Side-chain changes in a minibinder for a soybean Copia-like protein

The target was the retrotransposon Copia-like N-terminal domain-containing protein from Glycine subgen. Soja.

Target sequence: MDPISIKLGDDNYSIWKAEALGKIKKCNLEKFITMTNLGGKPPVFSEEYKSWEEQDQVLYWWLLDSLHPEFLIQMERCDNALELWMEIEVYFLEKEIEELGEKHKSLIEKHLKLKQRLWRLDEECLEISNENEALEEELVKEHGPESVADILSMKHGTAGSA

Starting binder sequence: MPRGYYGLPFRERLIFRLFDKLIEYTGDDPMVYFDAMARNFPALFGGYSEAERRALRAKWLRARAA

This is the structural model for those sequences.
């Protein structure tokens, strides 16, 4: 099997996985990284099993050789290619869940702050509306309703709000 | 790793690690996500019937409590 061109680290999983899968598929070794209930694993005491286990161990060490040393301790309990493959997938899925969870929490906090600001602005708009009504009432007392209506129609014709 | 996960089959330890992450960061029962996980990660989550999923959930809860 040709070596994977990069060592697996925290920041290159997608690229590493794409290359690993491509080479595994090219060598017809996909059966060793799929669940055993769906694979064609032969009986344990058969000659076919000895050949199967040898291929599994070749794939296992090939995958191990593609990892940065920092991962080797985490992978020491894996005894075959399937276990190693699953442990790698779970490690990066756990990281993704944690990262998305922190982003989601941050977005919820931002959303709540924006809602609070919107409520304050809504209160201000109501206060300004009440002040405008009071001022219009004072103008009507001084100038009569027809004169004030003329003045206000000029003011609102370009701005367009109530 | 929780004490109750020691000695479990390798596959179940991985599933329960992910269940712990999911409940920590979503607050949801991990079973809510099981179909999506089985579609995207069939090597780990594939092949469980509905009865086996319920048994897996019950086993997870017992293992967490230990």
């Amino acid at each position: 099997m040709d070596p994977i061109s990069i060592k697996l680290g925290d920041d290159n999983y997608s690229i590493w996985k794409a290359e690993a899968l491509g080479k595994i598929k090219k060598c017809n070794l996909e059966k060793f990284i799929t669940m055993t209930n769906l694979g064609g694993k032969p009986p344990v005491f058969s000659e076919e099993y000895k050949s199967w286990e040898e291929q599994d161990q070749v794939l296992y060490w090939w995958l191990l050789d593609s990892l940065h040393p920092e991962f080797l301790i985490q992978m020491e309990r894996c005894d075959n290619a399937l276990e190693l493959w699953m442990e790698i997938e779970v490690y990066f899925l756990e990281k993704e869940i944690e990262e998305l969870g922190e982003k989601h929490k941050s977005l919820i906090e931002k959303h709540l702050k924006l809602k609070q600001r919107l409520w304050r602005l809504d209160e201000e708009c109501l206060e300004i509306s009440n002040e405008n009504e009071a001022l219009e009432e004072e103008l009507v007392k001084e100038h009569g309703p027809e004169s004030v209506a003329d003045i206000l129609s000029m003011k609102h014709g370009t701005a367009g709000s109530a | 790793m929780p004490r109750g996960y020691y000695g479990l089959p390798f596959r179940e330890r991985l599933i329960f690690r992910l269940f712990d992450k999911l409940i920590e960061y979503t607050g949801d029962d991990p079973m809510v996500y099981f179909d999506a996980m089985a579609r995207n990660f069939p090597a780990l989550f594939g092949g469980y019937s509905e009865a086996e999923r319920r048994a897996l959930r019950a086993k997870w809860l017992r293992a967490r409590a230990a």

Nothing was measured at the bench, and all structures and effects on binding described here were computed predictions.

1. The first trial combined R17N and F41V in the starting binder. R17, on helix 1, had formed salt bridges with target E87 and E94, while the loop residue F41 had rested on target L93. The variant was a poorer predicted binder, and the starting design remained the running best. No reliable bound arrangement emerged. Asparagine lacks arginine's charge and reach, and valine offers less surface than phenylalanine, so either mutation could have been responsible.

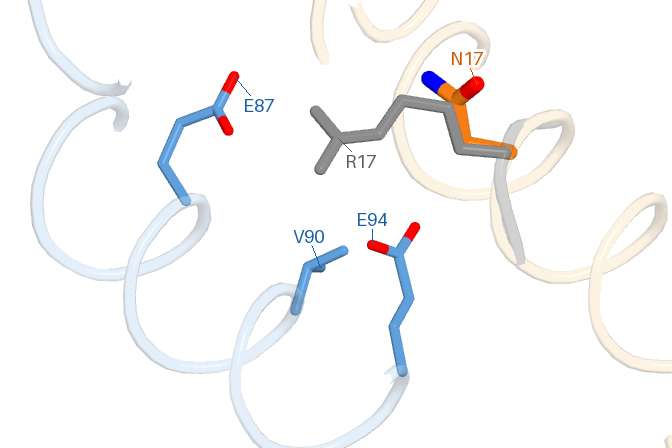
Binder mutation R17N is shown with target E87, V90 and E94, with the old side chain gray, the new one orange and target residues blue. Dashes in these pictures mark polar contacts in a single prediction; the text counts only contacts that most of the models share.

2. L22F enlarged a helix 1 leucine that lay against target I97, and P42M replaced a loop proline with no steady target contact. Predicted binding was essentially unchanged, and neither mutation was kept. Binder F22 still met target I97, M42 only grazed target E89, and binder Y25 lost its contact with I97. The extra bulk apparently added little useful packing.

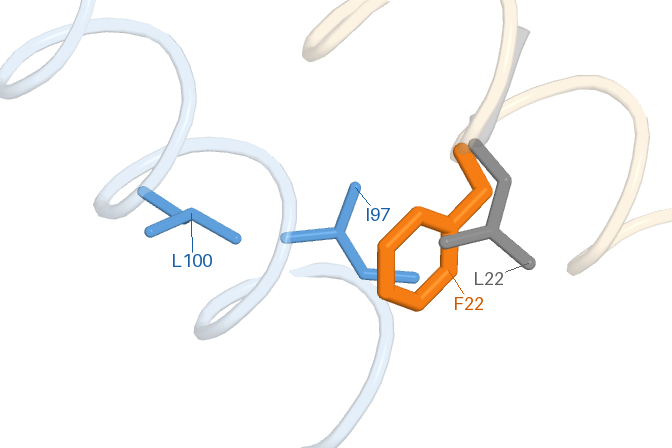
Binder mutation L22F is shown beside target I97 and L100.

3. L14V shortened a helix 1 side chain that touched target M86 and V90, while F41K put a charge in place of the ring on target L93. The pair underperformed in silico and was dropped. The binder could not be placed with confidence. Both mutations probably eroded hydrophobic packing, although their effects could not be separated.

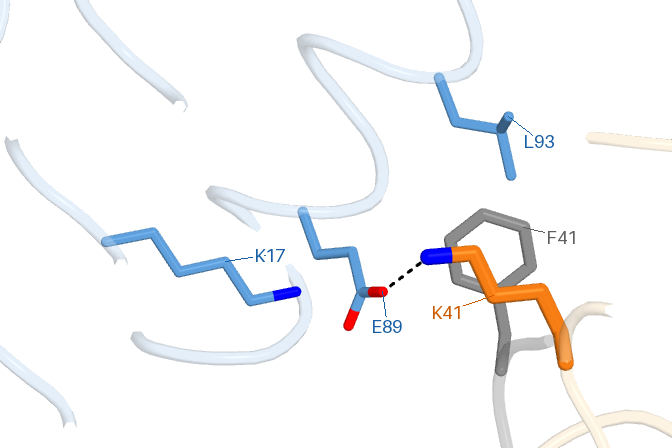
Binder mutation F41K appears with target K17, E89 and L93.

4. M1I changed the binder's first residue, which had brushed target R77. With it came K21R on helix 1, where lysine had lain along target E94 and I97 and formed a salt bridge with E98. The result was about level by the score, so the running best stood. Binder I1 had no steady partner, and R21 kept the packing without the bridge. Another long, positive side chain seemed an adequate substitute.

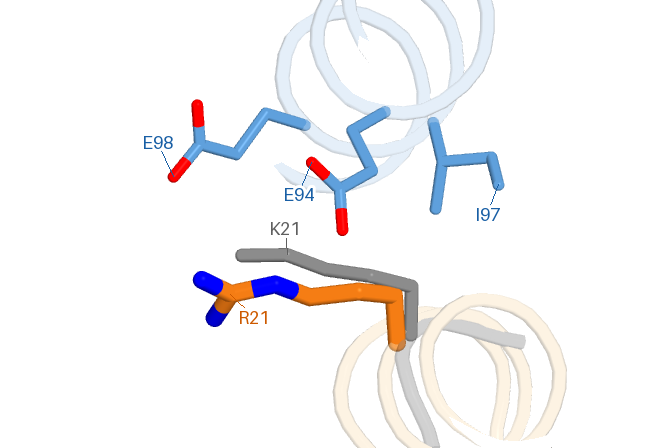
Target E94, I97 and E98 are drawn around binder mutation K21R.

5. L18I moved the branch point of a helix 1 side chain that contacted target V90 and L93. This mutation was predicted to improve binding and entered the running best. Isoleucine retained both partners and also reached target E94 and I97. Elsewhere, binder R11 gained target M86, and binder M37 and F45 gained target L93. Since leucine and isoleucine are the same size, the benefit probably came from a shape that let the surfaces settle together.

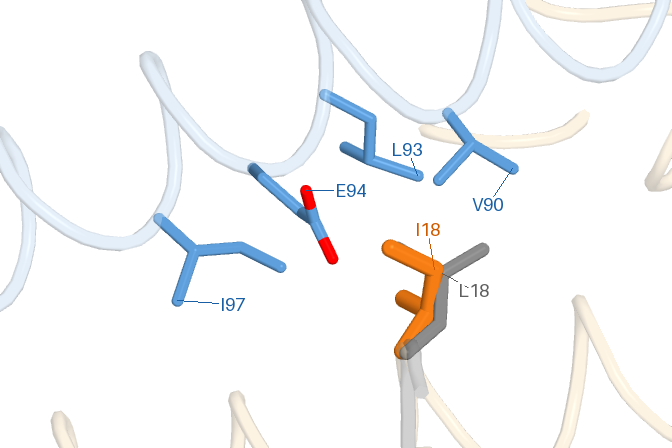
Binder mutation L18I is shown among target V90, L93, E94 and I97.

6. I18L restored leucine where isoleucine had touched target V90, L93, E94 and I97, and A58R altered a helix 3 residue with no stable target contact. The variant was inferior by the score and was set aside. Binder L18 reached only target V90 and L93, F45 lost target L93, and R58 found no steady partner. Given trial 5, the reversal at position 18 was the likely cause, though A58R was not tested alone.

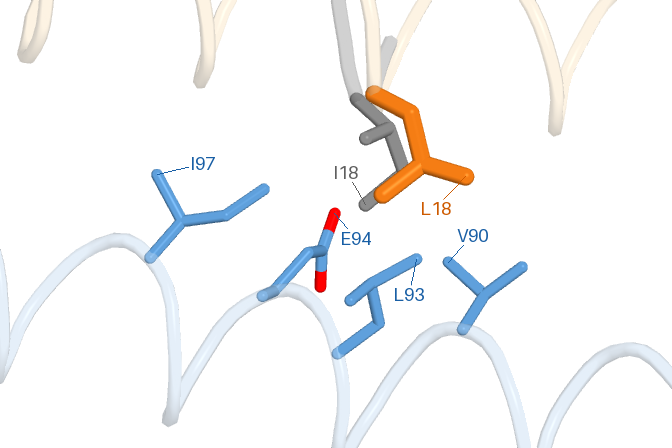
Binder mutation I18L is shown among target V90, L93, E94 and I97.

7. I18W placed tryptophan at the same site, where isoleucine met target V90, L93, E94 and I97. It was predicted to impair binding severely, and I18 stayed. No dependable model of the complex resulted. A plausible reading was that this space suited a compact aliphatic group and could not hold an indole ring.

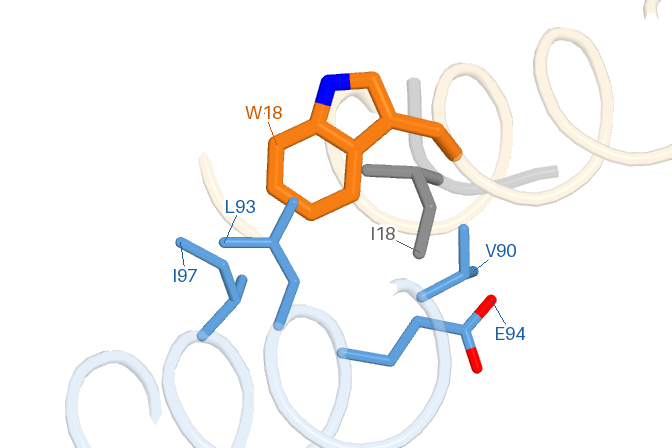
Binder mutation I18W is shown among target V90, L93, E94 and I97.

8. Y25K replaced a helix 1 tyrosine lying on target I97 and E98, and M37L replaced a helix 2 methionine on target L93. Together they outperformed the running best in silico, and both were carried forward. Binder K25 kept the tyrosine's partners and added a salt bridge to target E98, while L37 stayed on target L93. Binder F10 traded target E87 for M35, and target M86 gained binder A43 but lost R11. A positive charge plausibly suited this acidic stretch, but L37 may also have contributed.

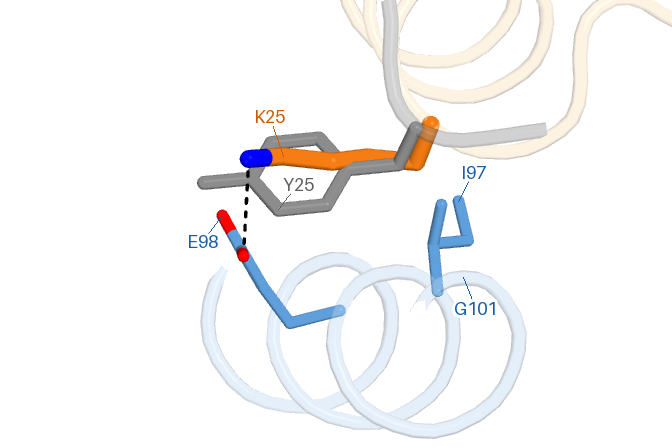
Binder mutation Y25K appears beside target I97, E98 and G101.

9. L14F and A43V enlarged two nonpolar binder residues: L14, against target M86 and V90, and the loop residue A43, against target M86. Predicted binding hardly moved, and the pair was not retained. Both sites kept their partners, with F14 adding target E87 and V43 adding target M35. Binder I18 picked up target V90, while F45 lost target L93. There seemed to be room for larger groups, with little net reward.

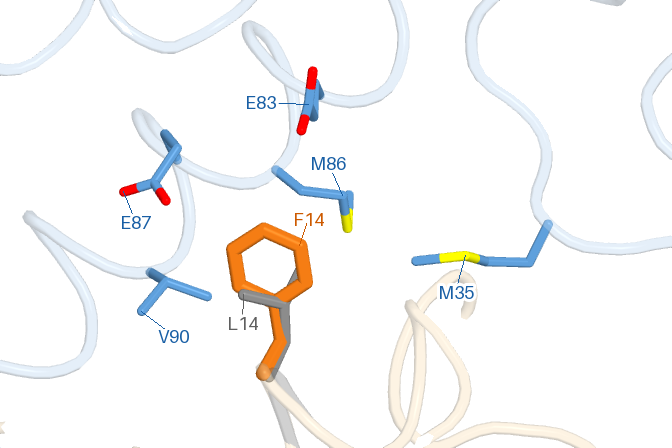
Binder mutation L14F is shown with target M35, E83, M86, E87 and V90.

10. N40E changed a helix 2 asparagine that only skimmed target K17, and A43L extended the alanine on target M86. The variant roughly tied in silico, leaving the running best in place. Binder E40 made no lasting contact, whereas L43 spread across target I33, T34, M35, L82 and M86. Among other shifts, binder F10 lost target M35 and Y33 lost target L100. Such losses, or the added negative charge, may have offset the broader packing.

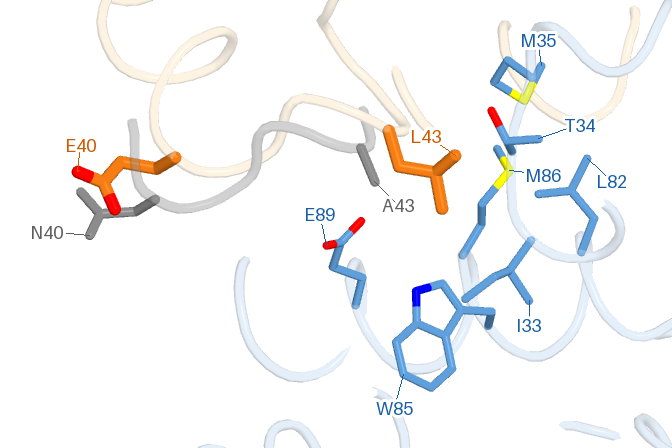
Binder mutations A43L and N40E appear with target I33, T34, M35, L82, W85, M86 and E89.

11. F10K and T26S altered opposite ends of binder helix 1, where F10 had touched target M35, E83 and M86, and T26 had touched target L100. The pair was neither superior nor inferior by the score and was left behind. Binder K10 formed salt bridges with target E83 and E87 and a hydrogen bond to the backbone of target R77, while S26 had no steady contact. Binder R17 lost its own bridge to E87, so the new polar interactions may simply have replaced existing ones and lost packing.

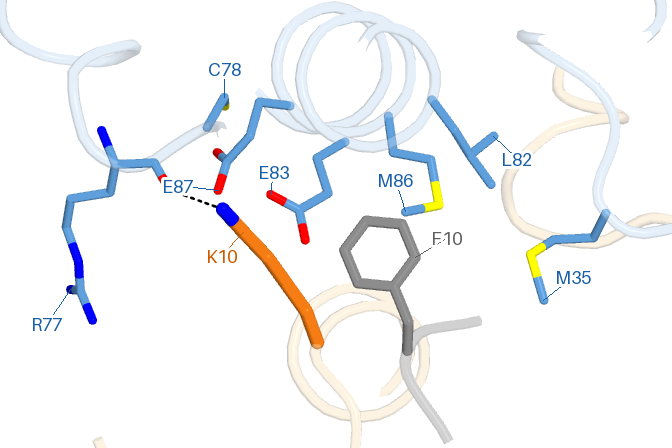
Binder mutation F10K is shown with target residues including M35, R77, E83, M86 and E87.

12. K21V substituted valine for the binder lysine that ran along target E94 and I97 and paired with E98. The variant was a much poorer predicted binder, so K21 remained. Valine still touched target E94 and I97, but the bridge disappeared, binder T26 and Y33 lost target L100, and F45 lost target L93. Arginine had been tolerated without that bridge in trial 4, suggesting that length and positive charge mattered more than one ion pair. Valine's low helix propensity may have added to the cost.

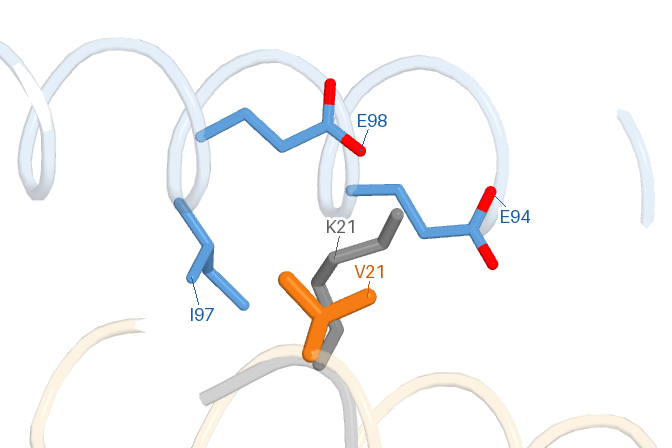
Target E94, I97 and E98 are drawn around binder mutation K21V.

13. L14Y introduced tyrosine where leucine sat on target M86 and V90. It made no appreciable difference to predicted binding and was not adopted. Binder Y14 preserved both contacts and also leaned on target E87 and hydrogen-bonded to it, while binder A43 lost target M86. The new bond may have done little more than repay the cost of stripping water from its partners.

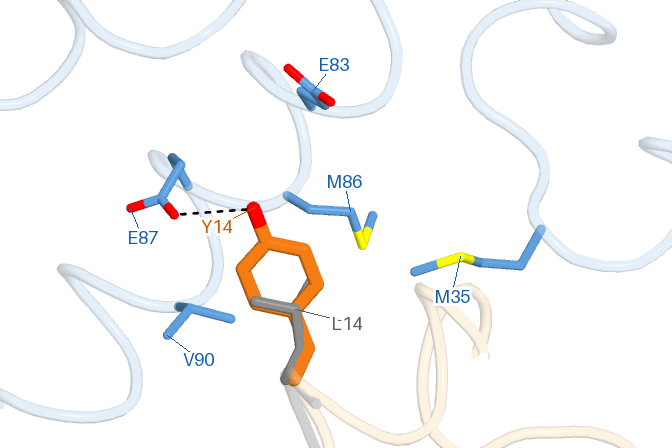
Binder mutation L14Y is shown with target M35, E83, M86, E87 and V90.

14. R11K and L22Y changed two helix 1 residues, which had contacted target M35 and I97, respectively. This design was a better predicted binder and became the running best. Binder K11 remained on target M35, Y22 spanned target I97 and L100, and A43 lost target M86. The tyrosine's wider reach offered a possible explanation, since phenylalanine had met only I97 in trial 2, but neither mutation was examined on its own.

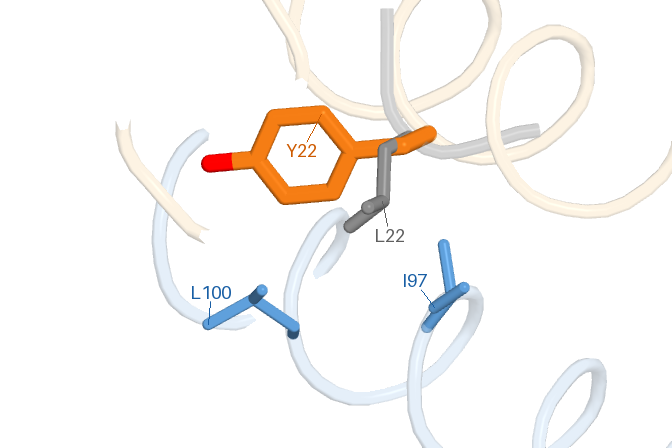
Binder mutation L22Y is shown beside target I97 and L100.

15. R17V and L37V put valines in place of the arginine bridging target E87 and E94 and the leucine resting on target L93. The combination underperformed badly in silico and was discarded. Its position on the target was too uncertain to assign contacts. As in trial 1, removing binder R17 coincided with an unresolved complex, which suggested that its salt bridges were an anchor, although both trials included a second mutation.

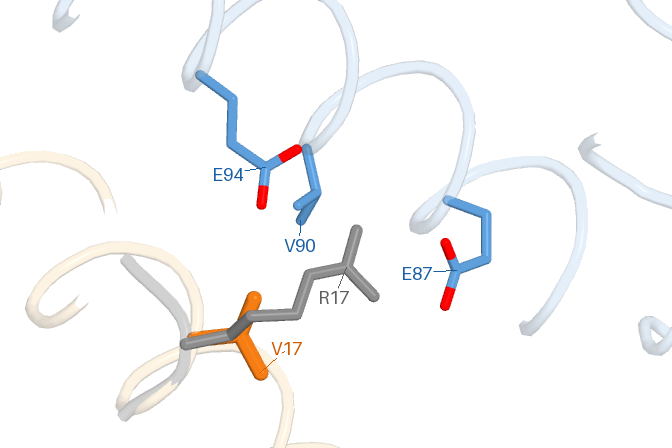
Binder mutation R17V, overlaid on the earlier design's pose, appears with target E87, V90 and E94.

16. L14H brought a polar ring to the site where leucine covered target M86 and V90. It was far inferior by the score, and leucine was kept. Binder H14 touched target V90 and hydrogen-bonded to E87 but no longer met M86, and binder F10 lost target M35. Leucine, phenylalanine and tyrosine had all covered M86, so nonpolar packing there probably mattered more than the hydrogen bond. New contacts elsewhere, including binder K11 on M86, did not compensate.

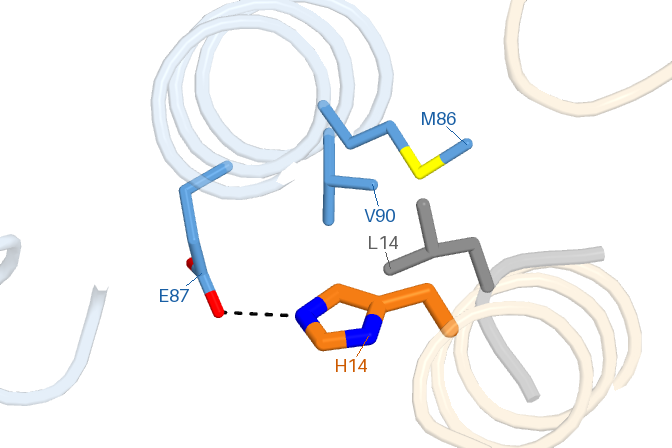
Binder mutation L14H appears beside target M86, E87 and V90.

17. F41Y added a hydroxyl to the binder's loop phenylalanine, which by then lay against target E89, L93 and E96. The mutation was predicted to improve binding and joined the running best. Y41 held all three contacts and formed a hydrogen bond with target E96. The gain likely arose because the ring preserved the packing while presenting a donor to a nearby carboxylate.

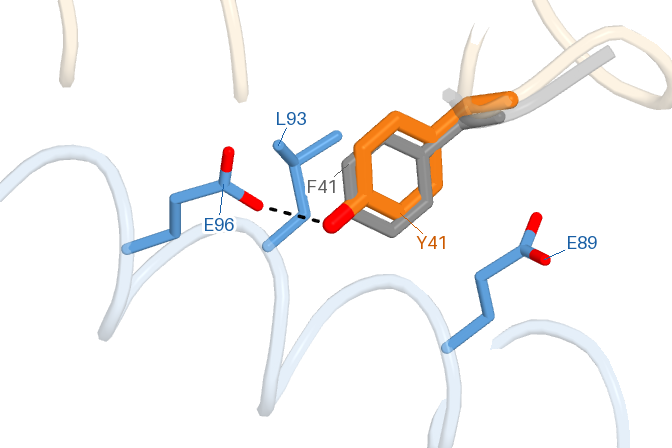
Binder mutation F41Y is shown with target E89, L93 and E96.

The best design overall came from trial 17 and carried R11K, L18I, L22Y, Y25K, M37L and F41Y. It was a far better predicted binder than the start, with a confidently modelled interface.

Final binder sequence: MPRGYYGLPFKERLIFRIFDKYIEKTGDDPMVYFDALARNYPALFGGYSEAERRALRAKWLRARAA

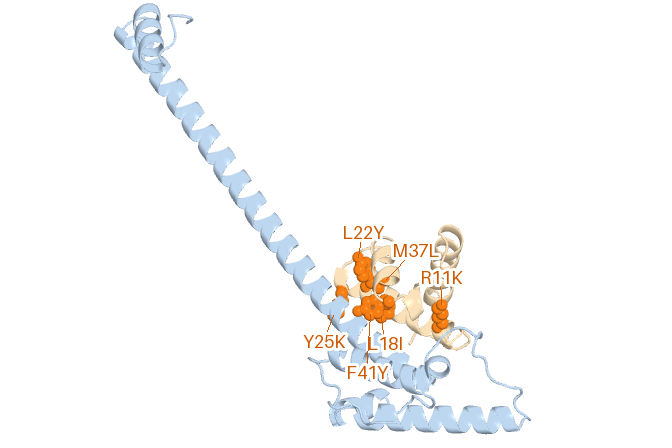
The whole final complex is shown with the target pale blue, the binder pale orange and side chains that differ from the start as orange spheres.

For this target, the predictions favored a binder helix laying nonpolar side chains along target M86, V90, L93, I97 and L100. Binder position 18 did best with compact isoleucine, while position 14 accepted leucine, phenylalanine or tyrosine. Binder F10, Y22, T26, Y33, L37 and L44 extended the packing, and tyrosine at position 41 combined contact on target L93 with a hydrogen bond to target E96.

Beside that strip, the predictions favored long, positive side chains facing the target's glutamates: binder R17 toward target E87 and E94, and binder K21 and K25 toward target E98. Support for binder K11, R17, Y22, K25 and L37 came only from paired mutations. The clearest things to avoid in the binder were tryptophan at 18, histidine at 14 and valine at 21, and probably also loss of the charge at 17 or the ring at 41. Extra bulk at 14 or 43 and extra salt bridges from 10 brought no net predicted gain in the variants tried.